# Designing a minibinder against an Acetobacteraceae oxidoreductase

The site on this Acetobacteraceae oxidoreductase posed a problem of mixed chemistry. Its helices and loops placed aromatic rings among many arginines and a few acidic side chains, so a binder had to cover nonpolar surface without stranding charged groups away from water. None of the binders described here was made or assayed, and all structures and outcomes were computed.

Target sequence: MKRLELGGRSVATPATVEAVPFAELETMPGARGVILSPEIDFPQIAPFLDRLDLVVVIFPLFRDGRGFTQARAVREYGKFGGEIRASGHVLPDQANYLRRCGVDAVMLPDEADEAPWRRELARFHTAYQPSVLDGPLGALRRKIG

Starting binder, 89 residues: MSDREILKIIIEALEKRFKEIERRAKELGIEGDEDFKDVKRWFERQRNFLVEIAEETGKLNPESIELIMLIVSILRDLERIIKKFEENQ

The predicted pose of the binder on its target:
Amino acid sequence: MKRLELGGRSVATPATVEAVPFAELETMPGARGVILSPEIDFPQIAPFLDRLDLVVVIFPLFRDGRGFTQARAVREYGKFGGEIRASGHVLPDQANYLRRCGVDAVMLPDEADEAPWRRELARFHTAYQPSVLDGPLGALRRKIG
Amino acid sequence: MSDREILKIIIEALEKRFKEIERRAKELGIEGDEDFKDVKRWFERQRNFLVEIAEETGKLNPESIELIMLIVSILRDLERIIKKFEENQ
């Protein structure tokens, strides 16, 4: 698998941060990354967000939109400042909406053609801003530095 | 009221909200804005999927409810785009 940035955010999670399934999060107190299967709703993950650097949302089918809702909730309601990745069945024409939902990167097969993704993202890069409409705290965290 | 009737009412409400967005976009002259067009295209895809679900199963289940919530979020995105242009007028 390879990571393709959707753009804008300068923070990437170190490769040594491993994401664990949500069900294993309490039994692995050192874990700083989580994988959310589509049925995990925001109230379930909310108590853990302060300890996490990485949230991975899964798209089991191209037409399954639950990962969009999960990402947005984590970013907007959870005020999550870490990295959100999308994995599974994602397509290049979803790139800009994933970014708008707060997704920072997609995980692609190593052999995947990145050119269609780059073309979609380039359509909007001249007016690029961070892809998340956060509350004031999220915006402040990104500006401090 | 049956789930199917409820879904129809919800779809009609979402369409009404979208029509108002389209009217405002036309007044502002932003129908051609790339960000607006991209989010509008995404609304149309998800709305069409909801219509298919309503016709095929007609059930208010976790899948259809999550899709409705996604469509509401998309409509909010469109309204935020509109608002940004209105504030620049």
């Amino acid at each position: 698998m390879k990571r393709l940035e959707l753009g804008g955010r300068s923070v990437a999670t170190p490769a040594t941060v491993e994401a664990v399934p949500f069900a294993e999060l309490e039994t692995m107190p050192g874990a700083r990354g989580v994988i959310l299967s589509p049925e995990i709703d925001f109230p379930q993950i909310a108590p853990f967000l302060d300890r996490l650097d990485l949230v991975v949302v899964i798209f089991p089918l191209f037409r399954d939109g639950r990962g969009f809702t999960q990402a947005r909730a984590v970013r907007e309601y959870g005020k999550f400042g870490g990295e959100i990745r999308a994995s599974g069945h994602v397509l290049p024409d979803q790139a800009n909406y994933l970014r708008r939902c707060g997704v920072d990167a997609v995980m692609l097969p190593d052999e995947a053609d990145e050119a269609p993704w780059r073309r979609e993202l380039a359509r909007f890069h001249t007016a690029y801003q961070p892809s998340v409409l956060d509350g004031p705290l999220g915006a402040l965290r990104r500006k401090i530095g | 009221m049956s789930d199917r009737e409820i879904l129809k009412i919800i779809i009609e409400a979402l369409e009404k909200r979208f029509k108002e967005i389209e009217r405002r976009a036309k007044e502002l002259g932003i129908e051609g804005d790339e960000d607006f067009k991209d989010v509008k295209r995404w609304f149309e895809r998800q709305r069409n999927f909801l219509v298919e679900i309503a016709e095929e199963t007609g059930k208010l289940n976790p899948e259809s409810i999550e899709l409705i919530m996604l469509i509401v979020s998309i409509l909010r995105d469109l309204e935020r785009i509109i608002k940004k242009f209105e504030e620049n007028q």

The starting binder could not be placed on the target with any certainty. Each round applied one or more swaps to the running best, and every swap refers to a binder residue.

1. Relative to the starting binder, D77I weakened the predicted association with the target. The swap replaced a short acidic side chain on helix 3 with a branched hydrocarbon. Neither version had a dependable bound structure, so no contact could explain the loss. The starting binder remained the running best.

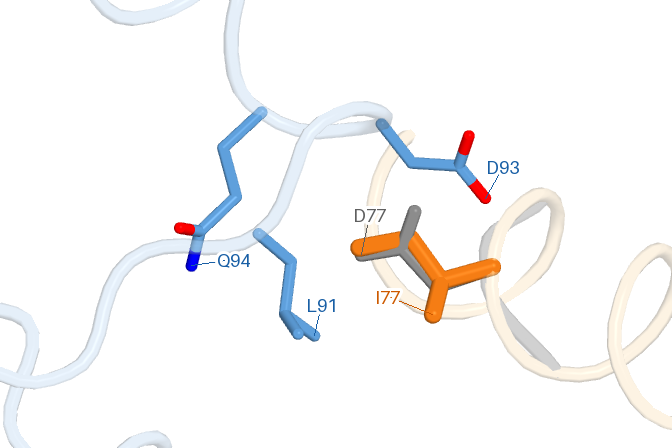
D77I with target L91, D93 and Q94, the old binder overlaid on the new pose, showing the old side chain in gray, the new one in orange and target residues in blue. The close-ups each come from a single predicted structure, whose polar contacts are dashed; the description keeps to bonds found in a majority of the models.

2. With V39I, R45M, D77E and I81L, the computed affinity for the target fell. The first two swaps lay on helix 2 and the others on helix 3. The binding mode was still unresolved, and the decline could not be assigned to any one swap. All four were dropped.

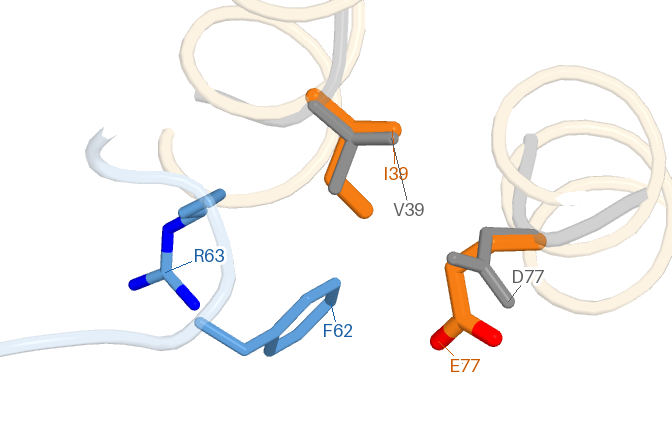
D77E and V39I with target F62 and R63, the old binder overlaid on the new pose.

3. D35E was expected to strengthen the complex greatly. Where the aspartate version had no settled placement, E35 on helix 2 formed a salt bridge with target R100 and lay against target F124. Glutamate carries the same charge one methylene farther out, which probably let it reach the arginine while offering more nonpolar surface to the ring. This design became the running best.

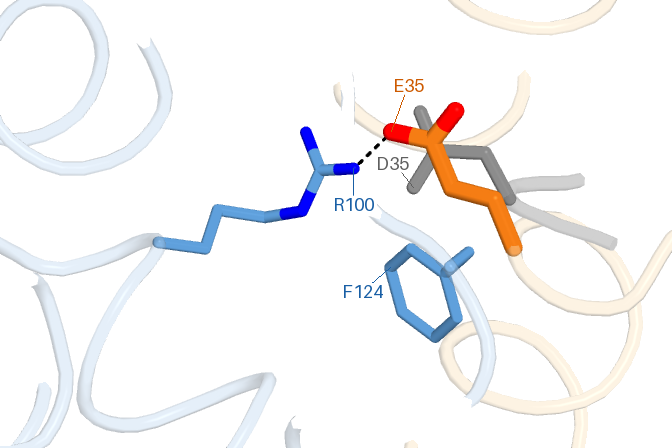
D35E with target R100 and F124.

4. The W42F swap seemed to help predicted binding a great deal. On helix 2, the tryptophan had rested against target F68, Q94 and Y97, and the phenylalanine kept F68 and Y97. Elsewhere, binder F49 came against target F62, binder E56 paired with target R63, and binder R41 exchanged a hydrogen bond to the backbone of target D93 for packing against that residue. The smaller ring may have let the helix settle more closely along the site. F42 was carried forward.

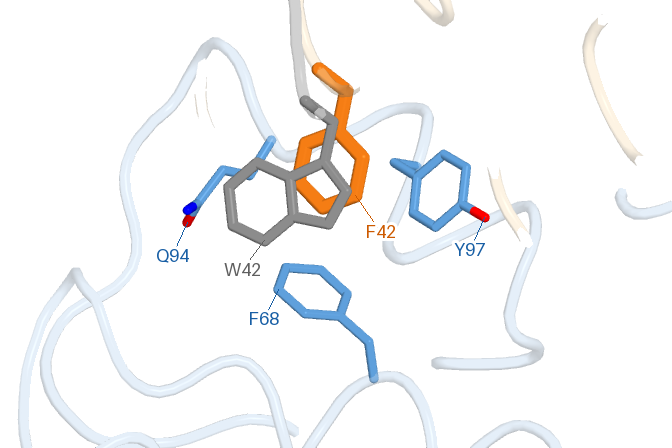
W42F with target F68, Q94 and Y97.

5. Against the target, P62E and S73T together made for a better predicted binder. Both lay on helix 3. P62 had made no lasting contact, whereas E62 formed a salt bridge with target R66. S73 had only grazed target R72 and Y97, whereas T73, with its extra methyl group, sat against R72. Binder E63 also gained a salt bridge with target R63. Charge pairing and closer packing were both plausible causes, but neither swap was tried alone. Both were kept.

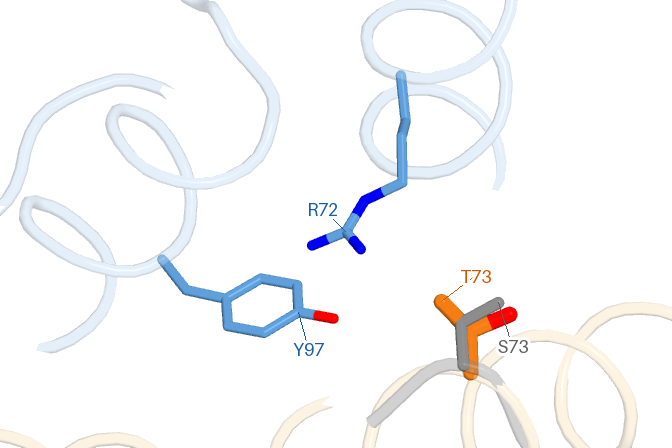
S73T with target R72 and Y97.

6. Relative to the running best, F42K sharply weakened the modelled association. The phenylalanine had nestled against target F68 and Y97, and the lysine variant could no longer be placed reliably. A flexible, charged side chain was probably a poor substitute between aromatic rings, where it would have to give up water. F42 stayed.

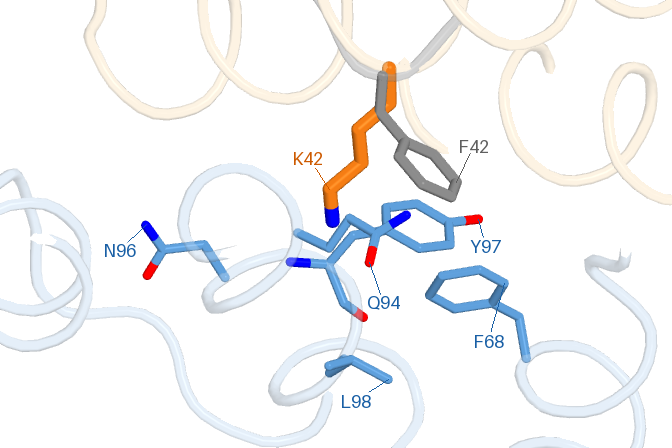
F42K overlaid on the earlier design's pose, with target F68, Q94, N96, Y97 and L98.

7. With F18L, R24K, I53V and I74V, the predicted affinity rose. Positions 18 and 24, on helix 1, had no persistent contact with the target before or after. V53 on helix 2 leaned on target R63 and V74 on helix 3 on target Y97, just as the larger isoleucines had. The contacts did not explain the gain or single out a swap. All four entered the running best.

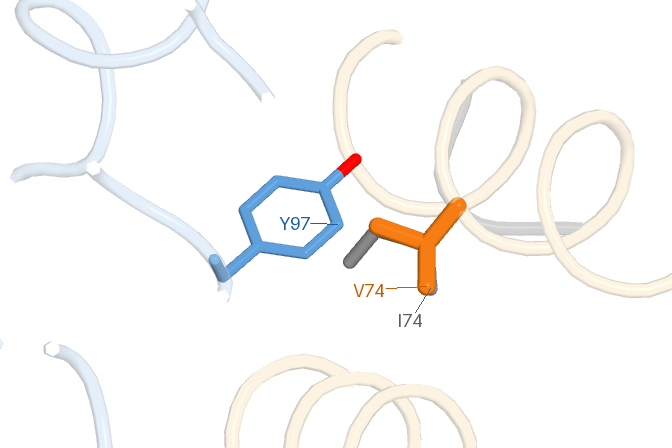
I74V with target Y97.

8. E66Q was expected to leave the complex essentially unchanged. The glutamate on helix 3 had lain against target R66. The glutamine kept that contact, added one with target D64 and hydrogen-bonded to the backbone of target R63 and G65. An amide can donate hydrogen bonds that a carboxylate cannot, but these may only have offset the loss of negative charge near the arginines. E66 was retained.

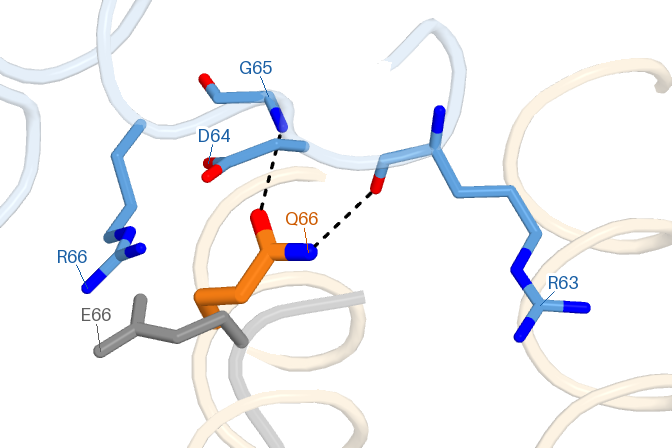
E66Q with target R63, D64, G65 and R66.

9. The combination of R41V and E63M seemed to hurt computed binding badly. R41 on helix 2 had packed against target D93 and paired with target E120, despite the nearby positive charge of target R123, while the short valine held no stable contact. On helix 3, the salt bridge from E63 to target R63 gave way to a glancing touch from methionine. The lost charge pairs were a likely cause, though their shares could not be separated. Neither swap was kept.

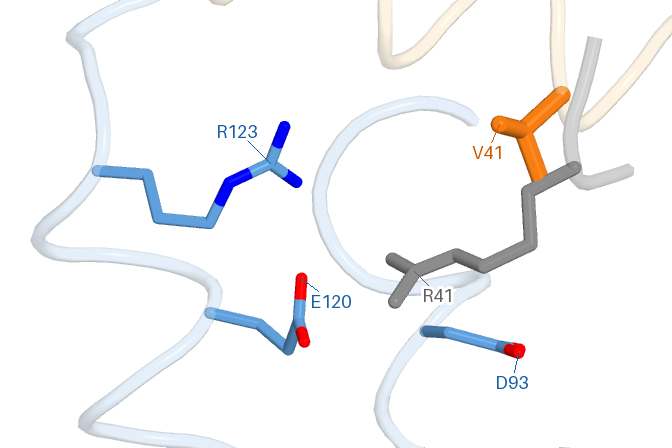
R41V with target D93, E120 and R123.

10. Against the target, R45M and E63D made for a binder of about the same predicted strength. On helix 2, R45 had formed a salt bridge with target D93, and M45 rested on target Q94 instead. The shorter D63 lost the pairing with target R63, and binder E62 lost its own with target R66. Binder R41, however, gained a salt bridge with target D93, which may have compensated. The running best did not change.

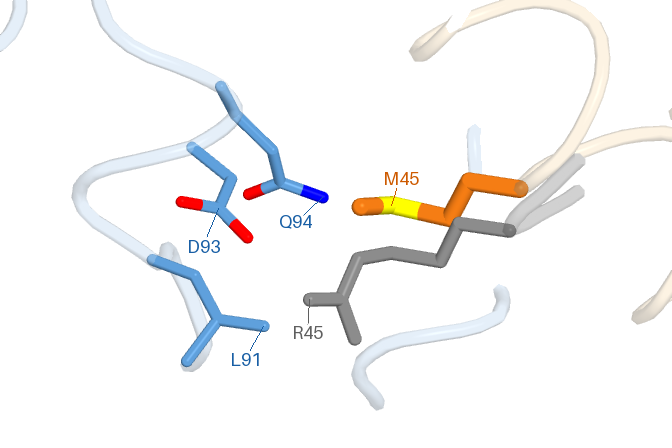
R45M with target L91, D93 and Q94.

11. Relative to the running best, L67I did not appreciably alter the computed association. Both isomers merely brushed target R63 from helix 3, so the shape of this side chain probably mattered little. The salt bridge between binder E62 and target R66 disappeared again without evident cost, suggesting that it was dispensable. L67 stayed.

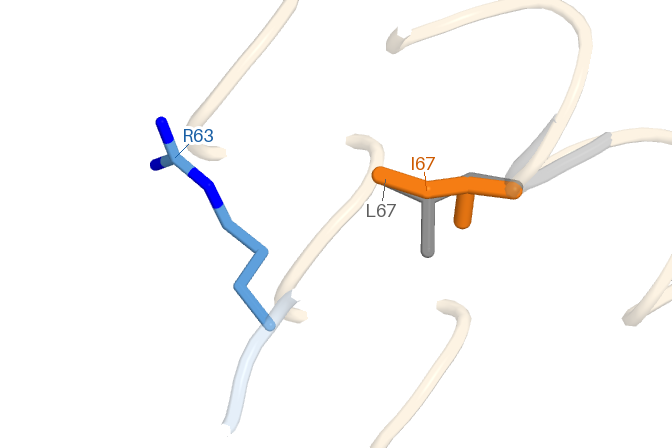
L67I with target R63, the old binder overlaid on the new pose.

12. With F42K, now tried on the running best from round 7, the predicted affinity fell steeply. F42 had been seated against target F68, Q94 and Y97, and the lysine variant once more lacked a trustworthy bound structure. The repeat supported the inference that this patch favored a nonpolar ring over a charge. The swap was discarded.

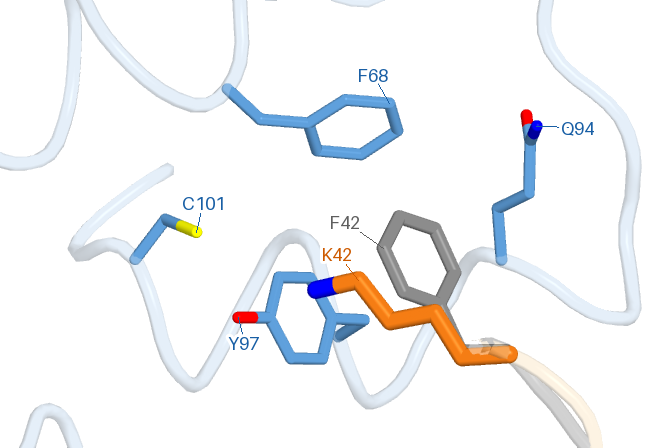
F42K overlaid on the earlier design's pose, with target F68, Q94, Y97 and C101.

13. R80F was expected to leave the complex about as stable as before. R80 on helix 3 had sat near target R72, a like charge, and the phenylalanine removed that apparent repulsion and met target Q129. Water may already have screened the two arginines, leaving little to gain. R80 was retained.

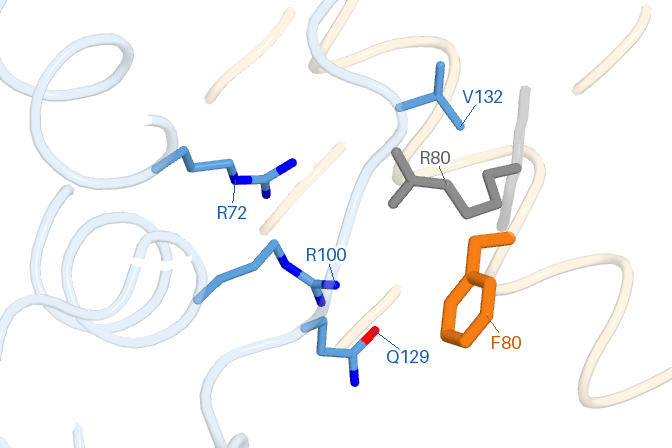
R80F with target R72, R100, Q129 and V132.

14. The V74S swap seemed to do next to nothing to predicted binding. The valine had pressed against target Y97, which the small, polar serine scarcely reached. Close packing from this position therefore appeared to contribute little, perhaps because binder F42 and D77 also engaged that tyrosine. V74 stayed.

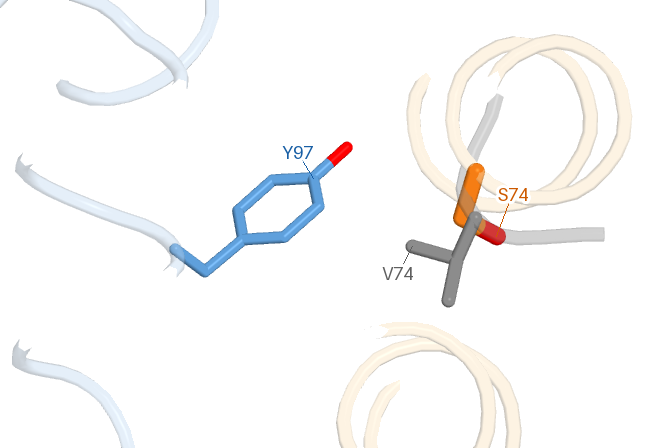
V74S with target Y97.

15. Against the target, L70E made for a far worse predicted binder. The leucine on helix 3 had covered target G65 and F68. The glutamate still touched G65 and formed hydrogen bonds to the backbone of target G65 and R66, but it lost F68. Those bonds probably could not repay the loss of nonpolar packing and the cost of partly burying a carboxylate. L70 was retained.

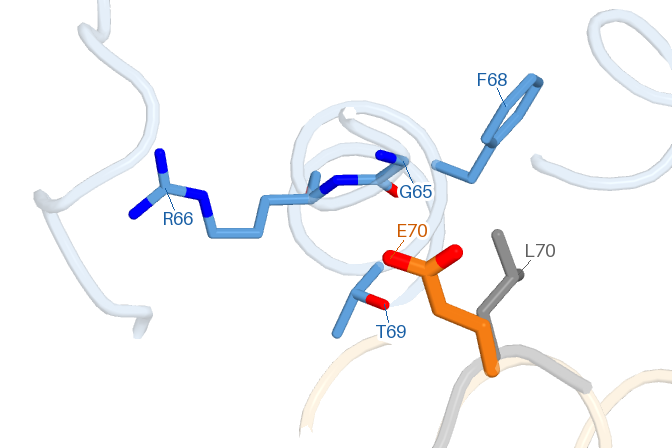
L70E with target G65, R66, F68 and T69.

16. Relative to the running best, D77E greatly weakened the predicted association. D77 had formed a salt bridge with target R72, hydrogen-bonded to target Y97 and lain against target R100. With glutamate, no convincing binding mode emerged. Since the charge was the same, the extra length probably moved the carboxylate out of this network. A need for a short acid also fitted rounds 1 and 2, although those offered no dependable structures and round 2 included other swaps. D77 stayed.

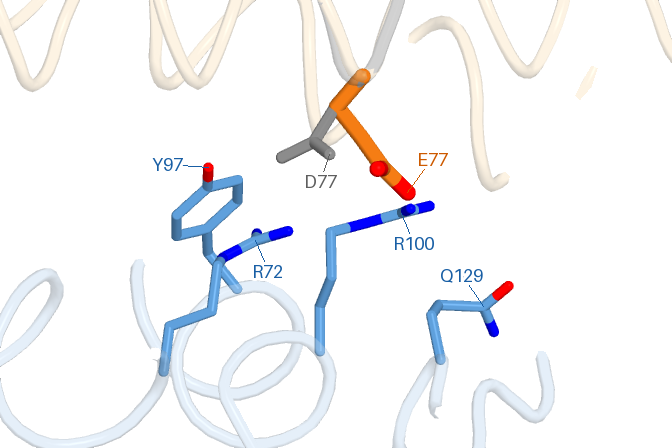
D77E overlaid on the earlier design's pose, with target R72, Y97, R100 and Q129.

The best design overall was the one from round 7, carrying F18L, R24K, D35E, W42F, I53V, P62E, S73T and I74V. It was predicted to bind far better than the starting binder, through a confidently modelled interface on helices 2 and 3.

Final binder: MSDREILKIIIEALEKRLKEIERKAKELGIEGDEEFKDVKRFFERQRNFLVEVAEETGKLNEESIELIMLIVTVLRDLERIIKKFEENQ

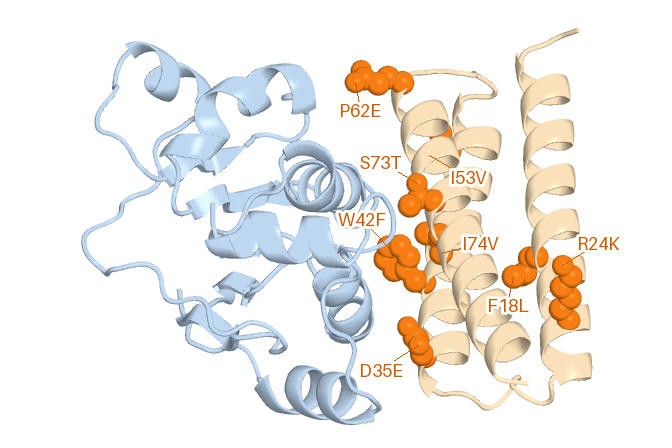
The whole final complex, with the target in pale blue, the binder in pale orange and the side chains that differ from the start as orange spheres.

The predictions favored a nonpolar center, with binder F42 against target F68 and Y97 and binder L70 against target G65 and F68. Phenylalanine suited position 42 better than the bulkier tryptophan. They also favored acids of particular lengths: glutamate at binder position 35 to reach target R100, and aspartate at position 77 to meet target R72 and Y97.

Around that center, binder E34 and D38 paired with target R123, binder E52 and E56 paired with target R63, and binder F49 lay against target F62 and R63, although none of these positions was varied. Binder R41 and E63 were best not replaced together by nonpolar residues, while positions 66, 67, 74 and 80 tolerated the single swaps tried. Added contacts alone did not ensure better predicted binding. Above all, the predictions favored avoiding lysine at position 42, glutamate at position 70, and a longer or nonpolar side chain at position 77.